Side-chain changes in a minibinder against an Aeromonas HNH protein

A proline, with an isoleucine beside it, sits in a loop just past a lysine-rich stretch of helix in the target, an HNH endonuclease signature motif containing protein from Aeromonas. An 88-residue minibinder was modelled against this site. All structures were computed, and every statement about binding came from a prediction of the interface, with nothing measured.

Target sequence: MKQKCKHPTCTNIVPYRTKYCIEHQTNQATVQKFRPEEHKFYNTSKWKALSKKIRAKYPICEKCQKQLSTIADHIYEIRYPNGKKYSLRENNLMAVCHGCHNEKTKQIAKTIRVIKDDEGNDEIEVTSRTFQFLKQYATRTEQLDLIEKIQLEEEERNQRKE

Starting binder: QVTLEEMLVVMQVMVKVLAAYNGGNYSDEAALVLREAGKVHRRAFDNGGKVEISPENRERFRRFFRENRRFYRDDPDDAELIDRLFLQ

Co-folded model of the target and the binder:
């Protein structure tokens, strides 16, 4: 069953329970709360130690260089396809201030799609625009190398899905 | 020689000064001061919690703090630390 995109003037047809077409998914409520399993990850001692280490190593926001860092931010988020694989990698973390984190969240939300899996659960799909933004967001060479590797892996996986 | 904890305070004072200066609109030279302090701090972090500051950076930080004392003199502990490290 299919339905119309919820954007007021759009006539695009989308799968059932999908709210917006690809052109309008940037208006979706993109500040989603962590799921219970994601809360469990952020409460682990391994994560807390790594987050503290990164914030201590980079006490000035790596993005703006104008504020103290307060957040160890996942560049490629744990909710993204295969994101748990990279959840404890230092090269996937950036120490940022609250303002730069909010700006990343706002901008990256425009690049992702939320789709339904076979069981009707929300699944996040990353796009080439997602990776373009992440490469601009990353500031260290090792971070860029990781994002390029992830992009190649996801593009290969999507081709095998046909 | 400066400690990791001292450099953190130094950077916190730098951020305070830069936020207050001209509504946060400051020069490329002022922004360089904070970036160089961040590099010094990171070096201390990687090398056992202490670091030597190069003569070039010591003069850069001294000039910055001397010119901007009005923005941090209200905290006597911070002012005393900065004076001892860079202005004596």
């Amino acid at each position: 069953m299919k339905q119309k995109c919820k954007h007021p003037t759009c006539t695009n047809i989308v799968p059932y329970r999908t709210k917006y077409c690809i052109e309008h998914q940037t208006n979706q409520a993109t500040v989603q709360k962590f799921r219970p399993e994601e809360h469990k990850f952020y409460n682990t001692s391994k994560w807390k130690a790594l987050s503290k280490k990164i914030r201590a190593k980079y006490p000035i926001c790596e993005k703006c260089q104008k504020q103290l860092s307060t957040i160890a931010d996942h560049i490629y988020e744990i909710r993204y396809p295969n994101g748990k694989k990279y959840s404890l990698r230092e090269n996937n973390l950036m120490a940022v201030c609250h303002g730069c984190h909010n700006e990343k969240t706002k901008q990256i939300a425009k690049t992702i799609r939320v789709i339904k899996d076979d069981e009707g659960n929300d699944e996040i799909e990353v796009t080439s625009r997602t990776f373009q933004f992440l490469k601009q967001y990353a500031t260290r060479t090792e971070q860029l190398d990781l994002i390029e590797k992830i992009q190649l892996e996801e593009e290969e996986r999507n081709q095998r899905k046909e | 020689q400066v400690t990791l904890e001292e450099m953190l305070v130094v950077m916190q004072v730098m951020v305070k000064v830069l936020a207050a200066y001209n509504g946060g609109n400051y020069s490329d030279e002022a922004a360089l001061v904070l970036r160089e302090a961040g590099k010094v701090h990171r070096r201390a972090f990687d090398n056992g919690g202490k670091v030597e500051i190069s003569p070039e950076n010591r003069e850069r930080f001294r000039r910055f703090f001397r010119e901007n004392r009005r923005f941090y003199r209200d905290d006597p502990d911070d002012a005393e630390l900065i004076d001892r490290l860079f202005l004596q």

At the start, the binder's first helix placed M11 against target P59 and I60, and Q12 and V15 against target L68. Binder Y26, in a loop, rested on target K66. From the binder's second helix, L34 met target I60 and K66, H41 met target P59, and R42 met target K57 and Y58. Binder F45 lay across target K53, A56 and K57, and binder D46 formed a salt bridge with that same K57.

Round 1. In silico, the L8A variant's affinity declined relative to the running best, then the starting design. Binder L8, in the first helix, had only grazed target P59, yet with alanine the binder could not be placed with confidence. The leucine's bulk may have supported the interface or the binder's own fold more than its light contact suggested.

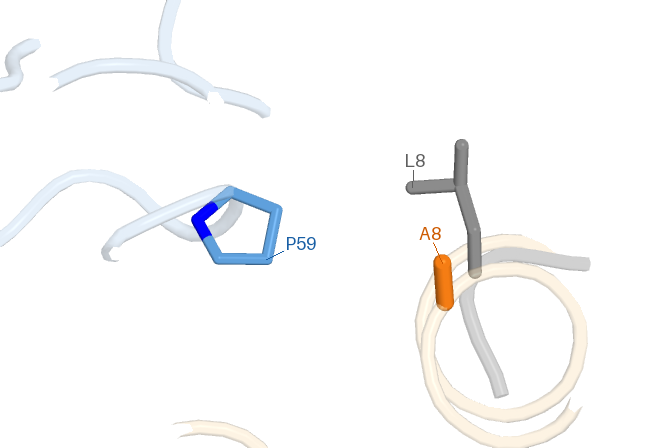
The L8A change near target P59, with the old side chain in gray, the new one in orange and the target residue in blue. The close-ups each come from a single predicted structure, whose polar contacts are dashed; the text follows the consensus of the predictions, so the two can differ.

Round 2. The H41V variant's predicted engagement with the target likely faded. Binder H41 had rested against target P59 from the second helix, and the valine variant had no reliable docking position. Valine is shorter, branches close to the backbone and cannot hydrogen bond through its side chain, so it was plausibly a poor substitute for the flat, polar ring.

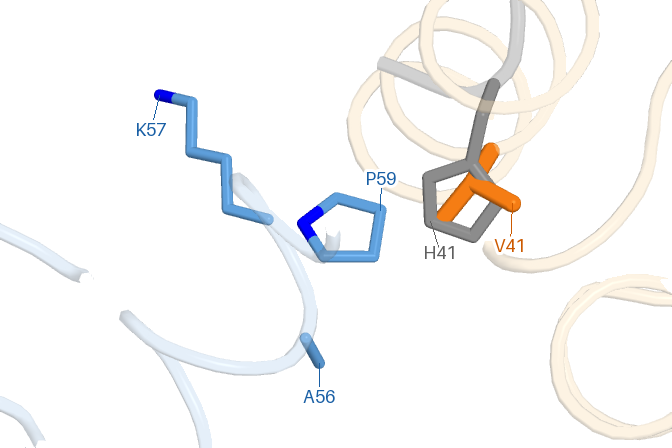
The H41V change, with target A56, K57 and P59.

Round 3. For the binder carrying Y26I, the modelled association with the target was on par with the running best. Isoleucine lay against target K66 as tyrosine had, suggesting that this loop contact with the lysine did not require an aromatic ring. Tyrosine was retained.

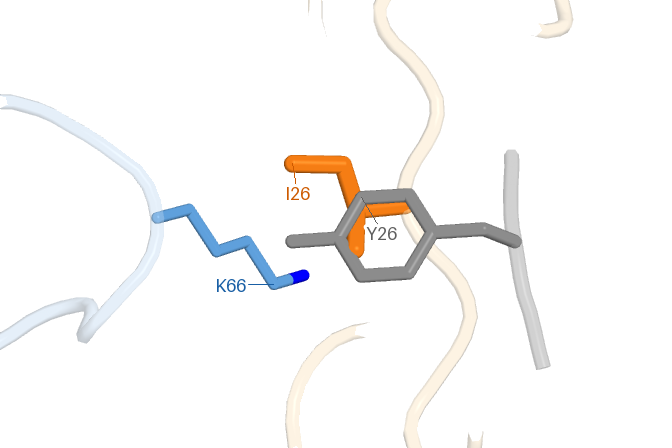
The Y26I change beside target K66.

Round 4. The computed affinity of the L8F variant fell below that of the running best. Leucine's light touch on target P59 gave way to an uncertain placement of the whole binder. Since both a smaller and a larger nonpolar residue had fared worse, the position appeared sensitive to size and shape.

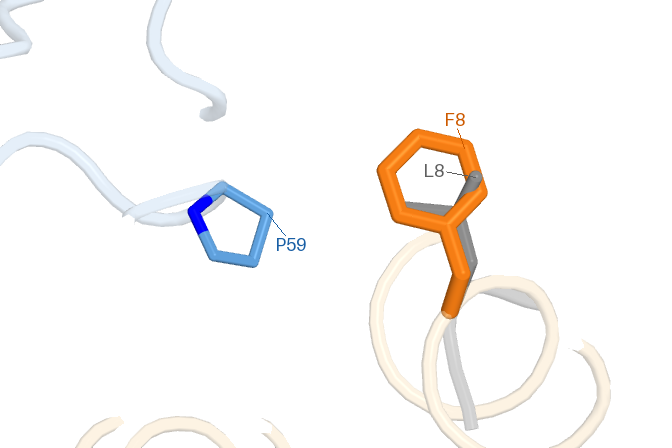
The L8F change near target P59.

Round 5. With H41L, predicted engagement likely faded sharply. No dependable pose emerged to replace the one in which histidine met target P59. Leucine suits helices better than valine does, so poor helix formation was an unlikely common cause, and loss of the ring's shape or polarity fitted both results better.

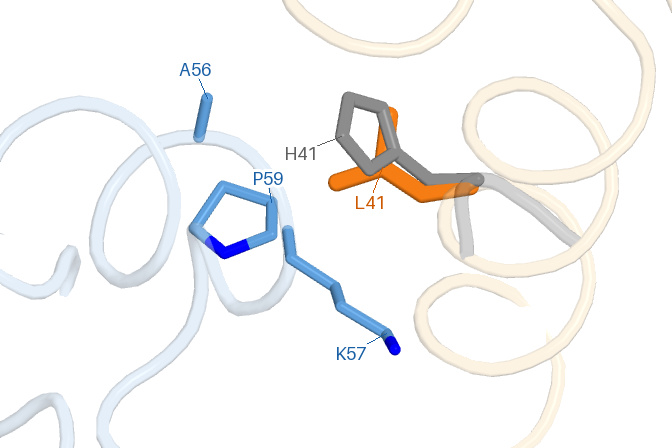
The H41L variant laid onto the earlier design's pose, with target A56, K57 and P59.

Round 6. The binder carrying R35N was expected to associate with the target about as well as the running best. Arginine, in the second helix, had just brushed target Q65, and the shorter, neutral asparagine did likewise. Neither length nor positive charge seemed essential in this design, and the change was not kept.

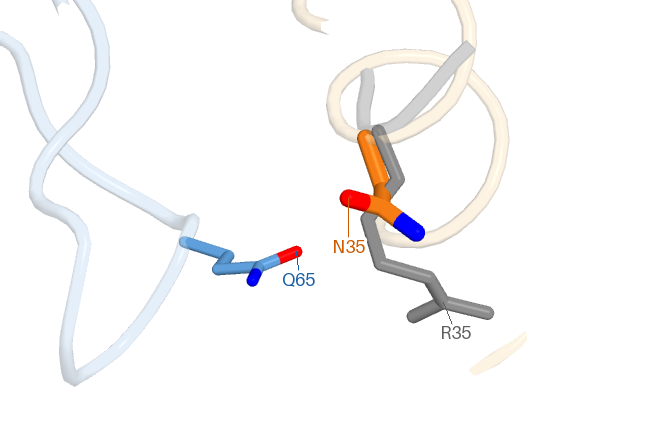
The R35N change near target Q65.

Round 7. In silico, the N68D variant's affinity was level with the running best. Neither residue at this third-helix position kept a steady contact with the target. Elsewhere, binder H41 gained a hydrogen bond to the backbone of target A56, but this brought no evident advantage, and asparagine stayed.

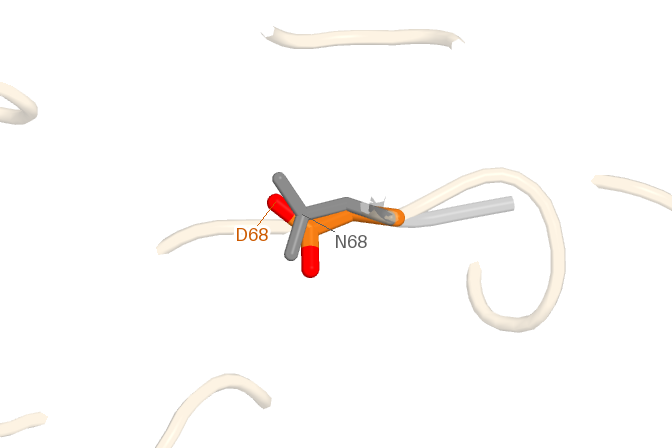
The N68D change, with no target residue close enough to be drawn.

Round 8. The L8E variant's modelled engagement likely weakened greatly. Where leucine had skimmed target P59, glutamate left the binder without a convincing pose, perhaps because a charge was costly in nonpolar surroundings. Leucine had outranked small, aromatic and acidic replacements, and the starting design remained the running best.

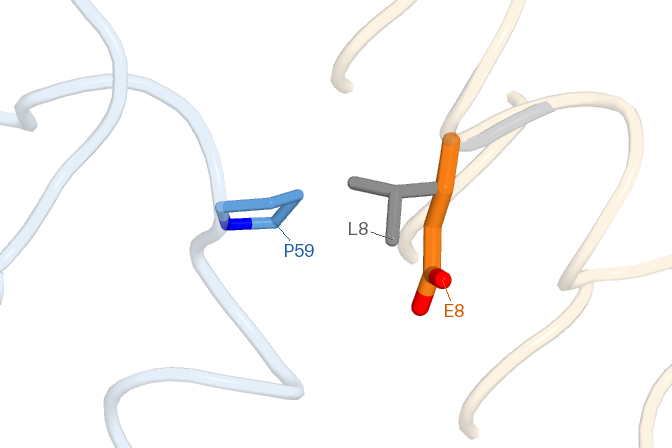
The L8E variant laid onto the earlier design's pose, with target P59.

Round 9. For the binder carrying V33A, predicted association was favored over the running best. Neither valine nor alanine at this second-helix position touched the target consistently, so the contacts did not explain the gain. Alanine's greater preference for helices may have steadied the segment bearing binder L34. The change was carried forward.

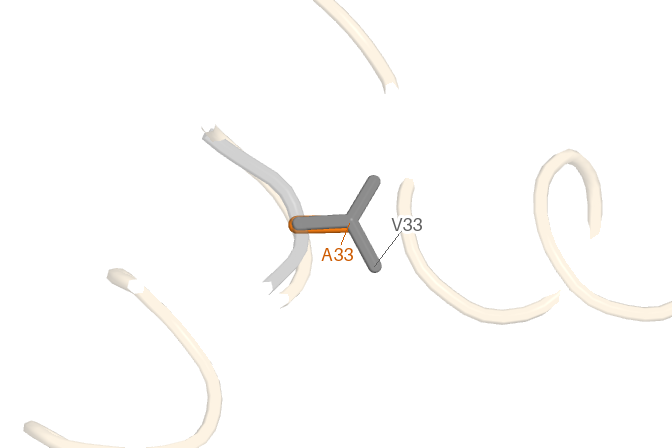
The V33A change, with no target residue within drawing range.

Round 10. The L34E variant's computed affinity dropped far below the running best. Binder L34 had been nestled against target I60, while the glutamate variant could not be docked reliably. A carboxylate facing isoleucine would give up water without gaining a polar partner, a plausible reason for the loss. Leucine stayed.

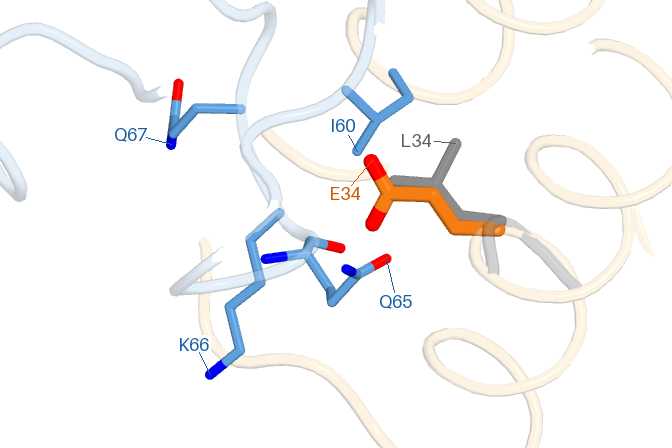
The L34E variant laid onto the earlier design's pose, with target I60, Q65, K66 and Q67.

Round 11. The N22K variant's predicted engagement with the target likely intensified. This binder loop position had no lasting target contact before or after, and nearby binder Y26 lost its contact with target K66. The loop may have rearranged, but the contacts left the improvement unexplained. V33A+N22K became the running best.

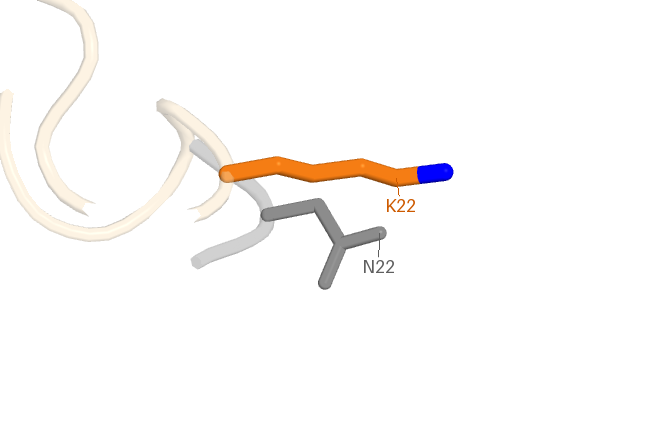
The N22K change, with no target residue near enough to be shown.

Round 12. For the binder carrying V15R, modelled association was strongly disfavored relative to the running best. Valine had made a compact nonpolar contact from the first helix to target L68, and with arginine the binder's position became uncertain. The long, charged side chain probably fitted this space poorly, and the change was dropped.

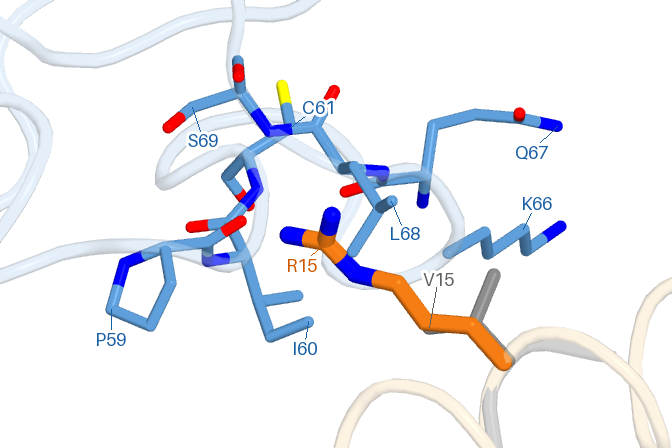
The V15R variant laid onto the earlier design's pose, with target P59, I60, C61, K66, Q67, L68 and S69.

Round 13. In silico, the R35E variant's affinity declined steeply. In the running best, binder R35 now lay against target Q65, whereas glutamate hardly reached it. Asparagine had been tolerated with an equally faint contact in round 6, so the negative charge may have been the problem, although the two changes were made in different backgrounds. Arginine was retained.

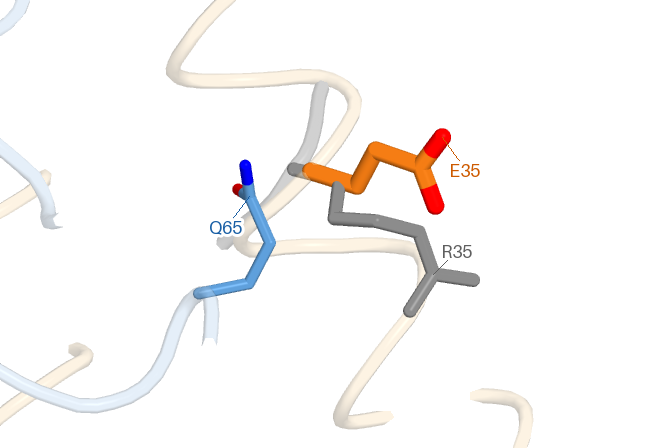
The R35E change near target Q65.

Round 14. The Q12E variant's predicted engagement likely remained steady. Glutamate leaned on target L68 from the first helix just as glutamine had. The two are nearly the same shape, which apparently mattered more here than charge. The running best was unchanged.

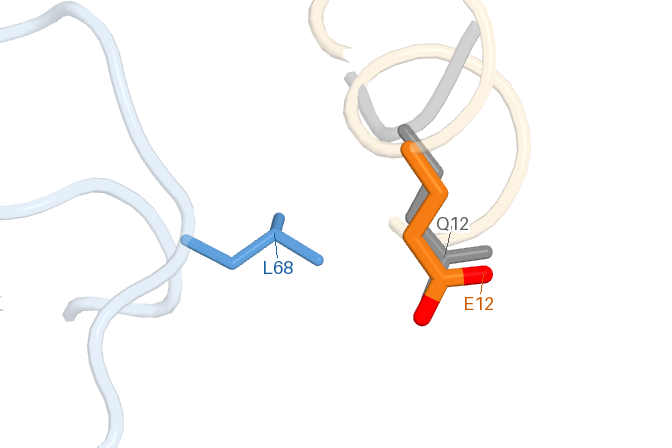
The Q12E change beside target L68.

Round 15. For the binder carrying M11I, computed association was favored over the running best. Methionine, in the first helix, had spanned target P59 and I60, while isoleucine met only I60, so broader contact was not the explanation. The less flexible, branched side chain may have fitted more snugly or cost less to hold in place. The change was kept.

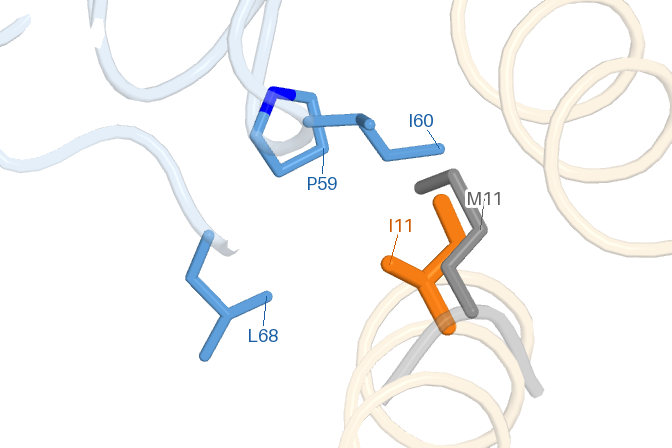
The M11I change, with target P59, I60 and L68.

The best design overall was M11I+N22K+V33A. Its interface was modelled with confidence, and its predicted binding was far better than that of the start.

Final binder: QVTLEEMLVVIQVMVKVLAAYKGGNYSDEAALALREAGKVHRRAFDNGGKVEISPENRERFRRFFRENRRFYRDDPDDAELIDRLFLQ

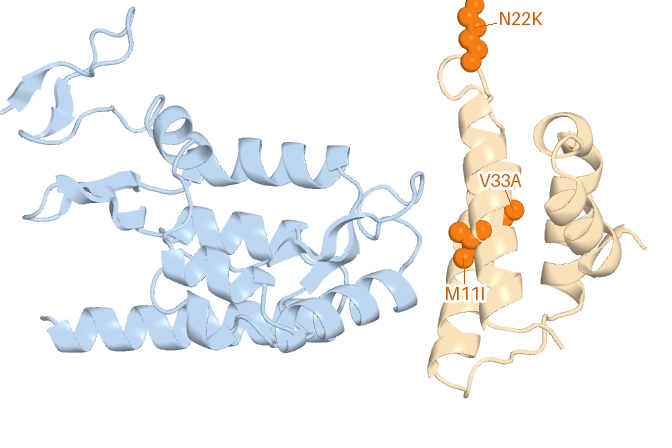
The whole final complex, with the target in pale blue, the binder in pale orange and the side chains changed by M11I+N22K+V33A as orange spheres.

The predictions favored a binder that covered target P59, I60 and L68 with medium-sized aliphatic side chains: binder L8 on the proline, I11 and L34 on the isoleucine, and V15 on the leucine. Target P59 also took binder H41, where histidine was preferred to both aliphatic replacements. Binder position 12 accepted glutamine or glutamate against target L68, and position 35 accepted arginine or, in the starting background, asparagine near target Q65. Binder R42, F45 and D46 covered the end of the target helix, with D46 pairing with target K57, but their side-chain preferences went untested. Away from the interface, binder A33 and K22 were favored for reasons that remained uncertain. The predictions argued against shrinking or enlarging binder L8 or replacing H41 with valine, and most strongly against leucine at 41, arginine at 15, and glutamate at 8, 34 or 35.